Q: The target is a Tudor domain-containing protein from Clupeocephala.

Target sequence: MSLSSTVASKAEGHHHHHHHHHHHHHQHVARSEDGRLFYDNKWYSRGQAICITRKEEYPISAIITAINHDEVWFKRLDGSKSKLYISQLQKGKYIINHS

Starting minibinder: MSKKKKKLLAKIRKIRRQSRDFKRNFKREKRKLLRIMAKNPPDSPEYKKAKKELDYFQKNYPYTIRWFERKLEEVEKKLQ

Modelled complex:
């Protein structure tokens, strides 16, 4: 039950942002391009170290093993491999940073 | 014992189990990476990759342990 590594999220992000009274509550820019991930104005590539954060769980230190059009695969500190969906980054369910 | 106290105690047991499993799994991965480094020349891509992974994971290990410790303290305070 750790990361729930294969939790598939099929939720497609909806981008309708027609009114904002605050600058909170917006979706993150996240997309795959040529085997790289663009996320919150930073590029991520295979082999790079990242920290993955989510609510109420320990932060995951990981190394990216693959990026495809809708998934980011990574190796965790304990050697296990997991994935997250880019849509989960877009919705803010997971947060990635360079480590 | 109330239902709330039973849930908090179960949460503590879960966090302790996760911490113990994390430590064991990390030690296993560290040995695996060290074995790769021992089998490959230091200038090889296999050695360099294993060393980079090990250095990164070793650097971050204490922060993960500290997270488990803080989480346990938080839950234990809810028990009083």
């Amino acid at each position: 039950m750790s990361l729930s590594s294969t939790v598939a999220s099929k939720a497609e992000g909806h981008h309708h942002h027609h009114h904002h009274h605050h600058h909170h509550h917006h979706q993150h820019v996240a997309r795959s391009e040529d085997g790289r991930l663009f996320y919150d104005n930073k590029w991520y590539s295979r082999g790079q170290a990242i920290c993955i954060t989510r609510k109420e769980e320990y932060p995951i230190s990981a190394i990216i093993t693959a990026i495809n059009h809708d998934e980011v695969w990574f190796k965790r500190l304990d050697g296990s491999k997991s994935k997250l969906y880019i849509s989960q980054l877009q919705k803010g369910k997971y947060i990635i940073n360079h480590s | 014992m109330s239902k709330k106290k039973k849930k908090l105690l179960a949460k503590i047991r879960k966090i302790r189990r996760q911490s113990r499993d994390f430590k064991r799994n990390f030690k296993r991965e560290k040995r695996k990476l060290l074995r790769i480094m021992a089998k490959n020349p230091p200038d090889s891509p296999e050695y360099k990759k294993a060393k980079k992974e090990l250095d990164y994971f070793q650097k971050n290990y204490p922060y993960t342990i500290r997270w488990f410790e803080r989480k346990l303290e938080e839950v234990e305070k809810k028990l009083q």

A: All structures and effects on binding described here are computed predictions, not laboratory measurements.

Q: What happens when the binder has methionine in place of Phe22, arginine in place of Asn25 and aspartate in place of Glu29?

A: Phe22 rests on target Leu77 and Asn25 on target Asp78, while Glu29 meets target Asp78 and Gly79 and forms a salt bridge with Lys75. Predicted binding is far weaker, with no reliable placement of the binder. The responsible substitution cannot be singled out, and the starting design remains the parent.

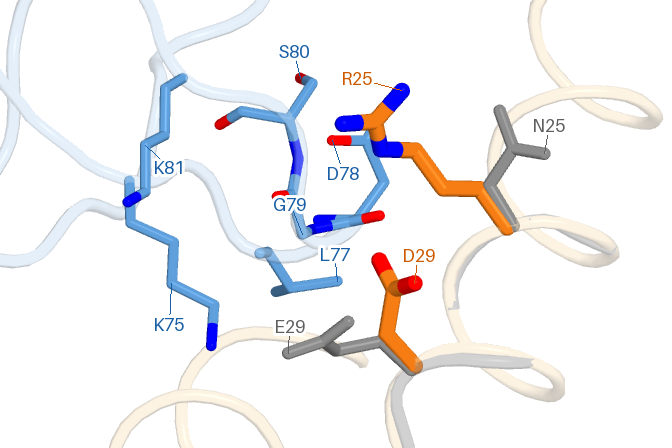
Aspartate in place of Glu29 and arginine in place of Asn25, overlaid on the parent's pose near target Lys75 and Asp78, with old side chains gray, new ones orange and target residues blue. Each close-up shows one of several predicted models, with close polar atoms joined by dashes; the text follows the consensus of the predictions, so the two can differ.

Q: What about tyrosine in place of Phe22, leucine in place of Glu53 and tyrosine in place of Trp67?

A: Phe22 touches target Leu77, Glu53 meets target Ile63 and pairs with Lys75, and Trp67 covers target Glu57, Tyr58 and Pro59. The modelled interface deteriorates sharply, leaving the new contacts uncertain. Leucine cannot form the salt bridge, which may contribute.

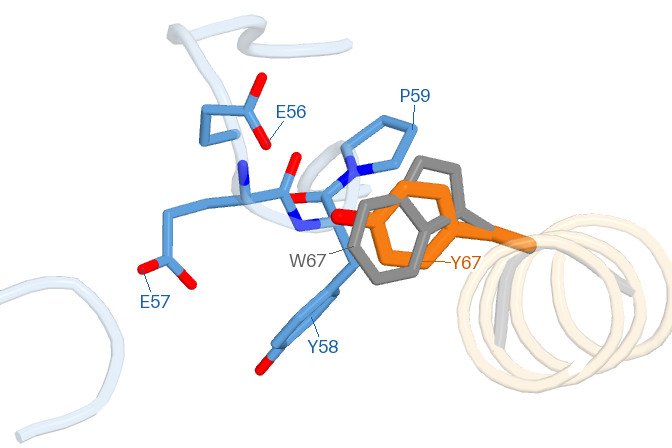
Tyrosine in place of Trp67, overlaid on the parent's pose near target Glu57, Tyr58 and Pro59.

Q: And phenylalanine in place of Leu33, with aspartate in place of Thr64?

A: Leu33 only grazes target Lys75, and Thr64 lies against target Tyr58. The pair is predicted to be strongly deleterious, and no dependable binding geometry emerges. A charge beside that aromatic ring could be costly, as could extra bulk at position 33.

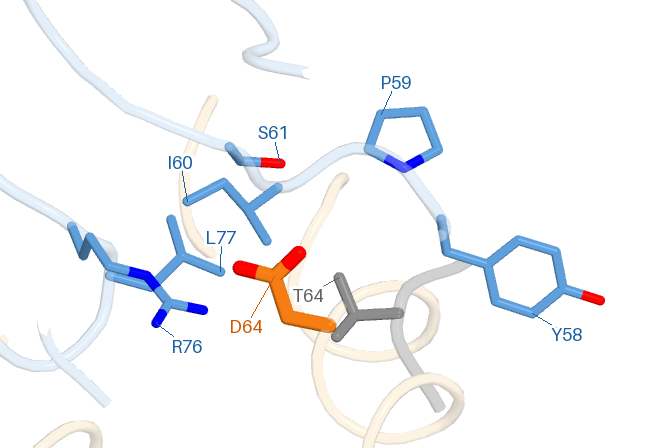
Aspartate in place of Thr64, near target Tyr58 and Pro59.

Q: How does a variant fare with valine in place of Phe22, arginine in place of Tyr56 and alanine in place of Tyr61?

A: Phe22 contacts target Leu77, which Tyr61 just brushes. Tyr56 spreads over target Ala49, Ser61, Ala62, Ile63 and Ser99, hydrogen bonding to Ser99 and the Ile50 backbone. Predicted binding is greatly reduced, and the binder's position is unresolved. Losing these aromatic rings together may remove too much nonpolar surface.

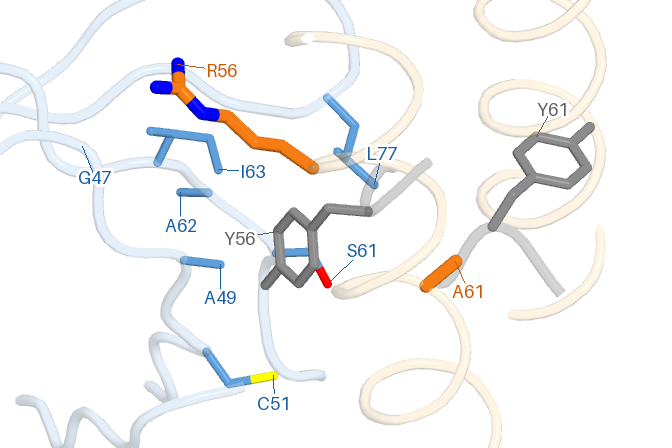
Arginine in place of Tyr56 and alanine in place of Tyr61, with target Ala49, Ile63 and Leu77.

Q: What comes of arginine in place of Phe22, tryptophan in place of Phe57 and aspartate in place of Thr64?

A: Phe22 meets target Leu77, Thr64 meets target Tyr58, and Phe57 sits among target Ala62, Ile63, Arg76 and Leu77. The result is much weaker predicted binding, without a trustworthy arrangement to inspect. Tryptophan may crowd its site, or the new charges may suit their nonpolar neighbours poorly.

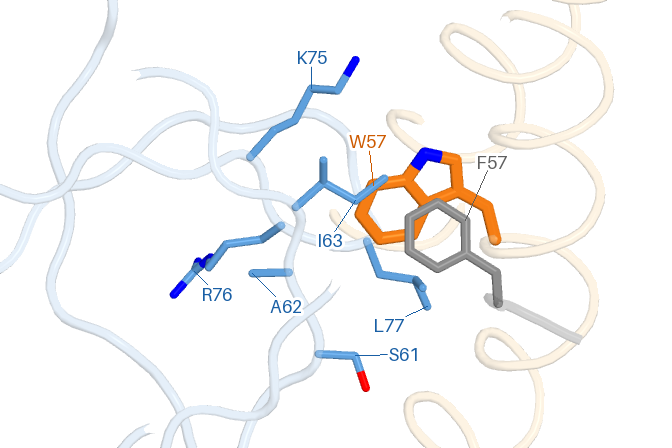
Tryptophan in place of Phe57, among target Ala62, Ile63, Arg76 and Leu77.

Q: Suppose there is lysine in place of Asn25, valine in place of Phe57 and tyrosine in place of Thr64?

A: Asn25 touches target Asp78, Phe57 the target patch around Ile63 and Leu77, and Thr64 target Tyr58. Predicted binding is severely reduced, with no clear docking position. Valine may be too short to span the patch, though its effect is not isolated.

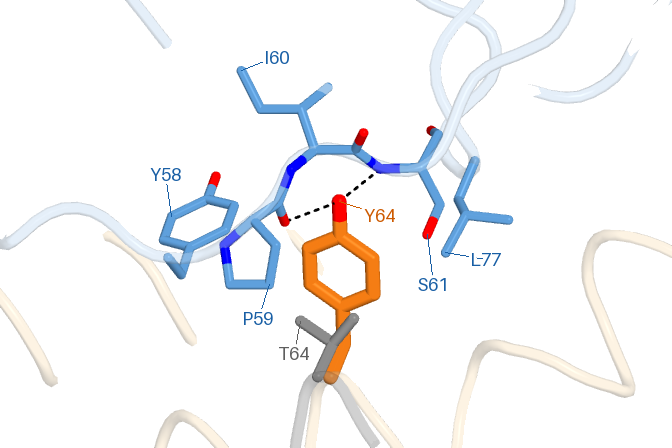
Tyrosine in place of Thr64, near target Tyr58, Pro59 and Ile60.

Q: What about glutamate in place of Lys5, tyrosine in place of Lys52 and valine in place of Tyr56?

A: Lys5 has no persistent target contact, and Lys52 skims target Gly47. Tyr56 makes its broad contact around target Ala49 and Ile63, with hydrogen bonds to Ile50 and Ser99. The modelled interface improves greatly, and this variant becomes the parent.

Tyr52 hydrogen bonds to the target backbone at Gly47 and Ala49 and leans on Ile63. Val56 gives up the old hydrogen bonds but still touches target Ala49 and Ile63. Nearby, binder Glu53 settles against target Lys75, while target Ser61 gains contact with binder Phe57 and a hydrogen bond from binder Asn60. Tyrosine may anchor the target strand while compact valine lets the helix sit more snugly, but no substitution can be credited alone.

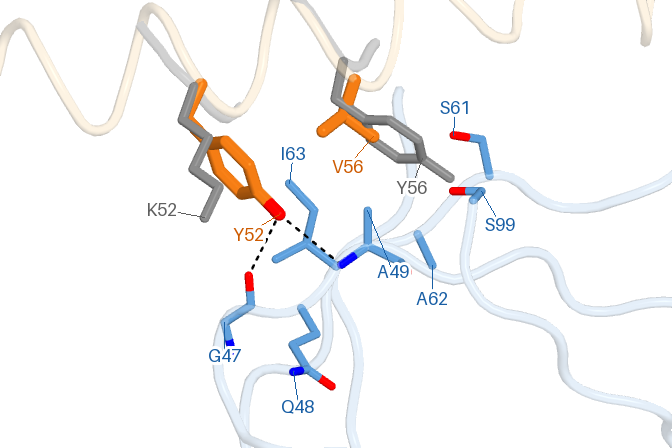
Valine in place of Tyr56 and tyrosine in place of Lys52, with target Gly47, Ala49 and Ile63.

Q: What follows from histidine in place of both Arg28 and Lys71?

A: Arg28 hydrogen bonds to the backbone of target Asp78, and Lys71 forms a salt bridge with target Glu56. Predicted binding is essentially unchanged, so the parent stays. Neither histidine keeps a lasting contact, suggesting that those polar links add little, perhaps because water competes for them.

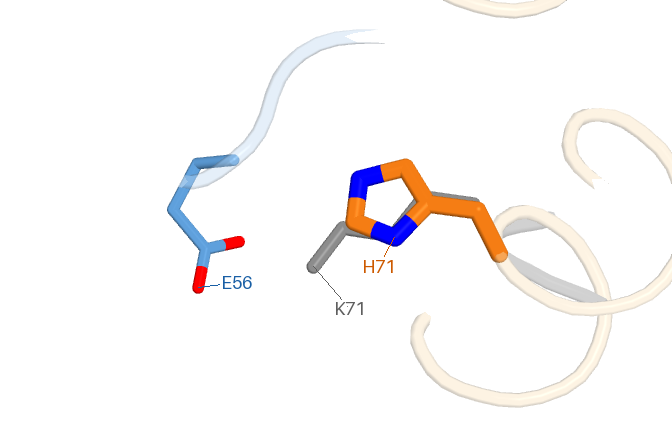
Histidine in place of Lys71, with target Glu56.

Q: And glycine in place of Asn25?

A: Asn25 lies against target Asp78. Predicted binding is stronger, and the substitution is carried forward. Gly25 only brushes target Leu77 and Asp78, while binder Phe57 gains contact with target Lys75. Glycine usually destabilizes a helix, but removing the side chain may make room for this target loop.

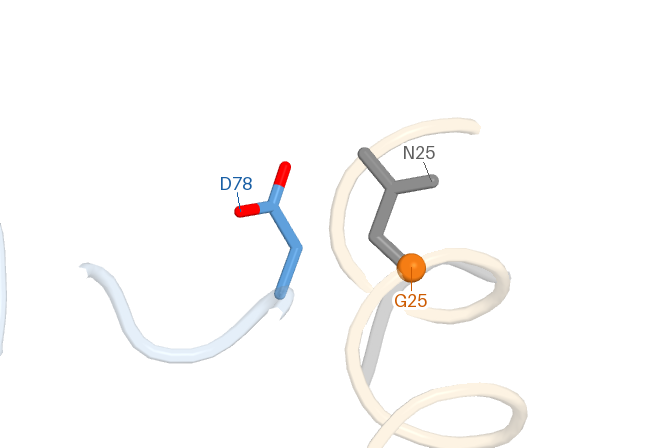
Glycine in place of Asn25, beside target Asp78.

Q: What happens with serine in place of Phe22, methionine in place of Tyr52 and tyrosine in place of Phe68?

A: Phe22 touches target Leu77 and Phe68 target Tyr58, while Tyr52 holds the target backbone at Gly47 and Ala49 and contacts Ile63. This combination is predicted to be highly deleterious.

Ser22 hardly reaches target Leu77, Met52 keeps target Ile63 without the hydrogen bonds, and Tyr68 has no stable partner. Binder Tyr63 picks up target Tyr58, but binder Val56, Trp67 and Lys71 lose target Ile63, Pro59 and Glu56, respectively. The damage probably reflects loosening at several sites.

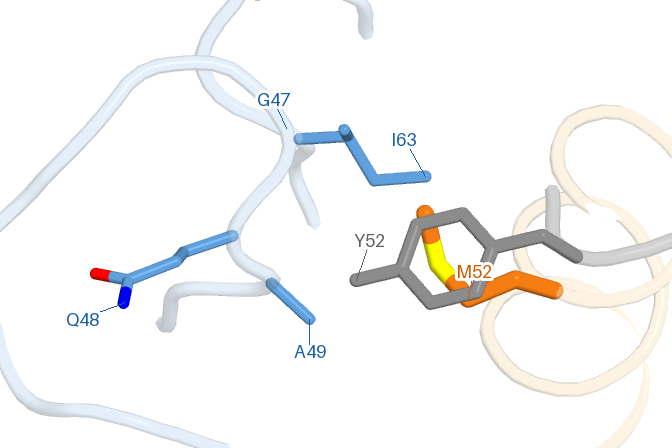
Methionine in place of Tyr52, near target Gly47, Ala49 and Ile63.

Q: How about aspartate in place of Asn60?

A: Asn60 touches target Ser61 and hydrogen bonds to it. The substitution is predicted to be neutral and is not kept. Aspartate makes the same contacts, plausibly because it is similar in size and also accepts hydrogen bonds.

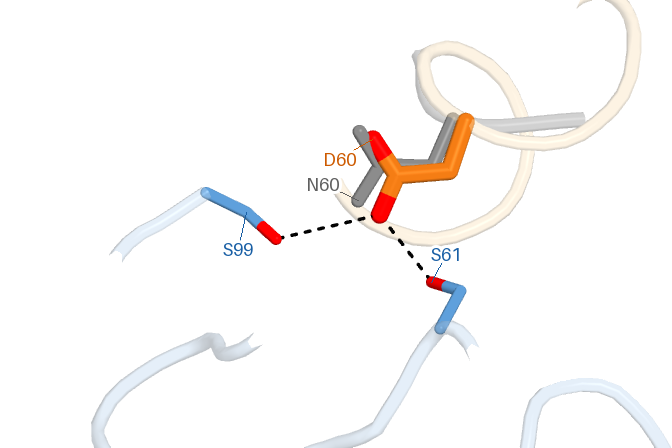
Aspartate in place of Asn60, with target Ser61 and Ser99.

Q: And isoleucine in place of Glu53, with valine in place of Phe57?

A: Glu53 lies against target Ile63 and Lys75, pairing with the latter's charge. Phe57 reaches target Ala62, Ile63, Lys75, Arg76 and Leu77. The modelled interface deteriorates drastically, and the binder has no credible placement. Losing both a salt bridge and a broad ring is a likely cause, though their shares cannot be separated.

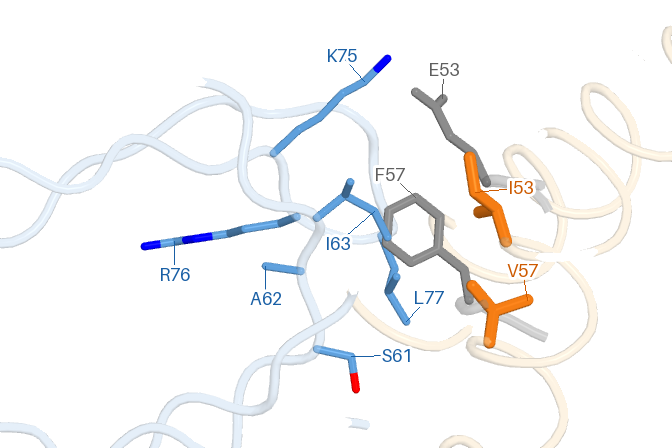
Valine in place of Phe57 and isoleucine in place of Glu53, near target Ile63, Lys75 and Leu77.

Q: What about valine in place of Phe22 and glycine in place of Asn60?

A: Phe22 rests on target Leu77, and Asn60 hydrogen bonds to target Ser61. Predicted binding is improved, making this the new parent. Val22 contacts target Tyr58 instead, Gly60 scarcely meets target Ser61, and binder Thr64 gains a hydrogen bond to the backbone of target Pro59.

Smaller side chains may let the helices settle against that loop, although neither substitution is isolated. Val22 also appears in the earlier variant lacking Tyr56 and Tyr61, so the accompanying residues seem to matter.

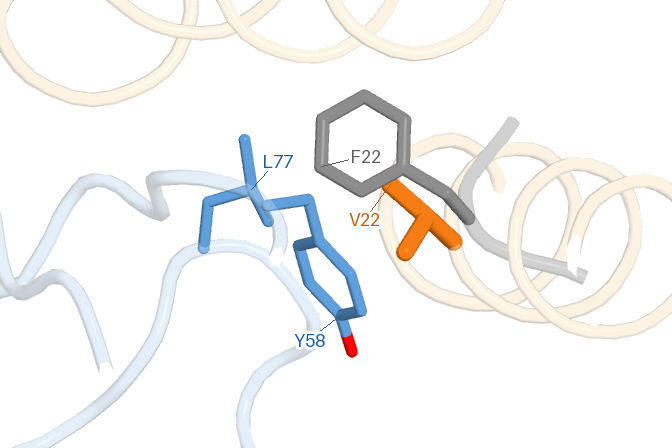
Valine in place of Phe22, with target Tyr58 and Leu77.

Q: What is the effect of methionine in place of Glu29, aspartate in place of Glu53 and tryptophan in place of Tyr61?

A: Both glutamates form salt bridges with target Lys75. Glu29 also lines target Leu77, Asp78 and Gly79, Glu53 touches target Ile63, and Tyr61 meets target Leu77. Predicted binding is weaker, so the parent stands.

The new residues preserve those contacts except the salt bridge from position 29, and binder Lys49 now lies near the like charge of target Lys75. Binder Trp67 gains target Glu56, but binder Lys14, Gln18 and Thr64 lose their links to target Glu57, Tyr58 and Pro59, respectively. Poorer charge balance around target Lys75 may be part of the cost.

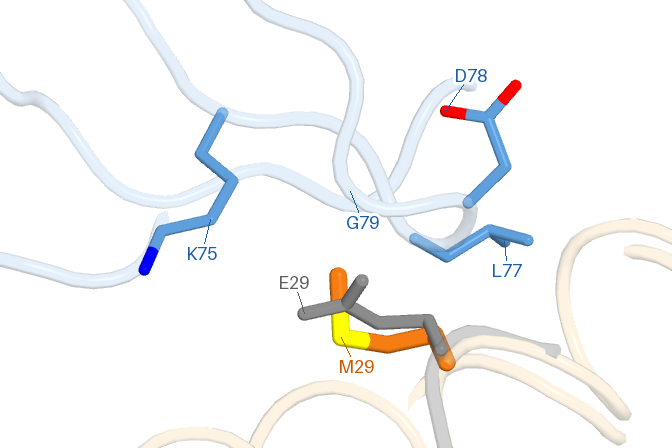
Methionine in place of Glu29, near target Lys75, Leu77, Asp78 and Gly79.

Q: And alanine in place of the binder's Lys77?

A: That lysine makes no regular contact with the target. Predicted binding stays about the same, and the parent is retained. Alanine makes none either, as expected outside the interface.

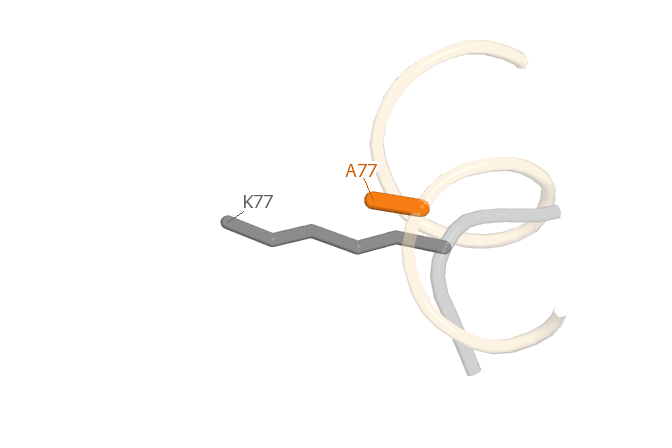
Alanine in place of binder Lys77, with no target residue near enough to show.

Q: What does aspartate in place of Glu29 do alone?

A: Glu29 pairs with target Lys75 and lines Leu77, Asp78 and Gly79. The substitution is predicted to be roughly neutral and is not adopted. Asp29 keeps only the salt bridge and the contact with target Gly79. Binder Trp67 gains target Glu56, while binder Gln18 loses its hydrogen bond to target Glu57. Charge seems to matter more than length here.

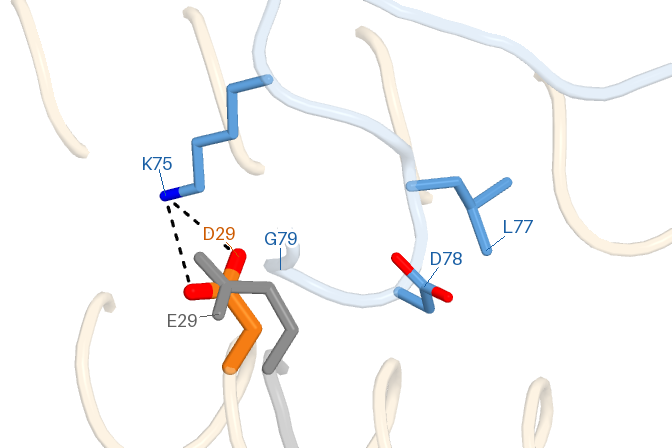
Aspartate in place of Glu29, near target Lys75, Leu77, Asp78 and Gly79.

Q: Which design is best overall?

A: It is the current parent, with a confidently modelled interface and far stronger predicted binding than the start. It carries Glu5, Val22, Gly25, Tyr52, Val56 and Gly60.

Its sequence: MSKKEKKLLAKIRKIRRQSRDVKRGFKREKRKLLRIMAKNPPDSPEYKKAKYELDVFQKGYPYTIRWFERKLEEVEKKLQ

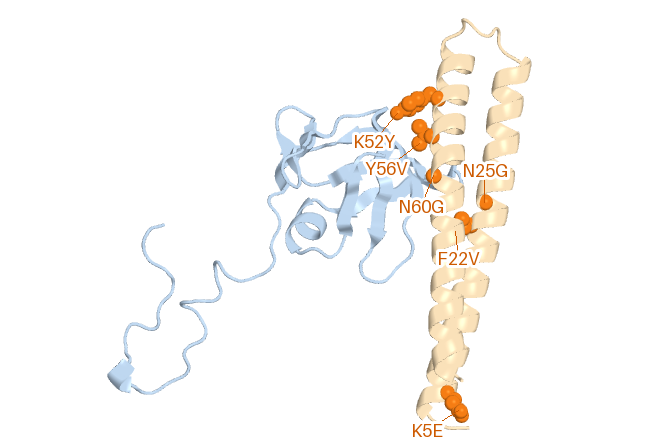
The whole final complex, with the target pale blue, the binder pale orange and side chains that differ from the start as orange spheres.

Q: What does this target want from a binder?

A: Over the target strands, the predictions favor binder Phe57 spanning target Ile63 and Leu77, Tyr52 bonding to the target backbone at Gly47 and Ala49, and compact, nonpolar Val56 between them. They also favor acidic residues at binder positions 29 and 53, facing target Lys75.

At the loops, binder Phe26 and Tyr61 cover target Leu77, while binder Val22, Thr64, Trp67 and Phe68 offer largely nonpolar surface to target Tyr58. Glycine is favored at binder position 25 and, together with Val22, at position 60. The polar links from binder Arg28 and Lys71 appear dispensable.

The predictions disfavor variants that resize binder Phe57, put charge or bulk at Thr64, remove the hydrogen bonds of Tyr52, or deprive target Lys75 of an acidic partner. Each of these cautions rests on combined substitutions, so it is less certain for any single position.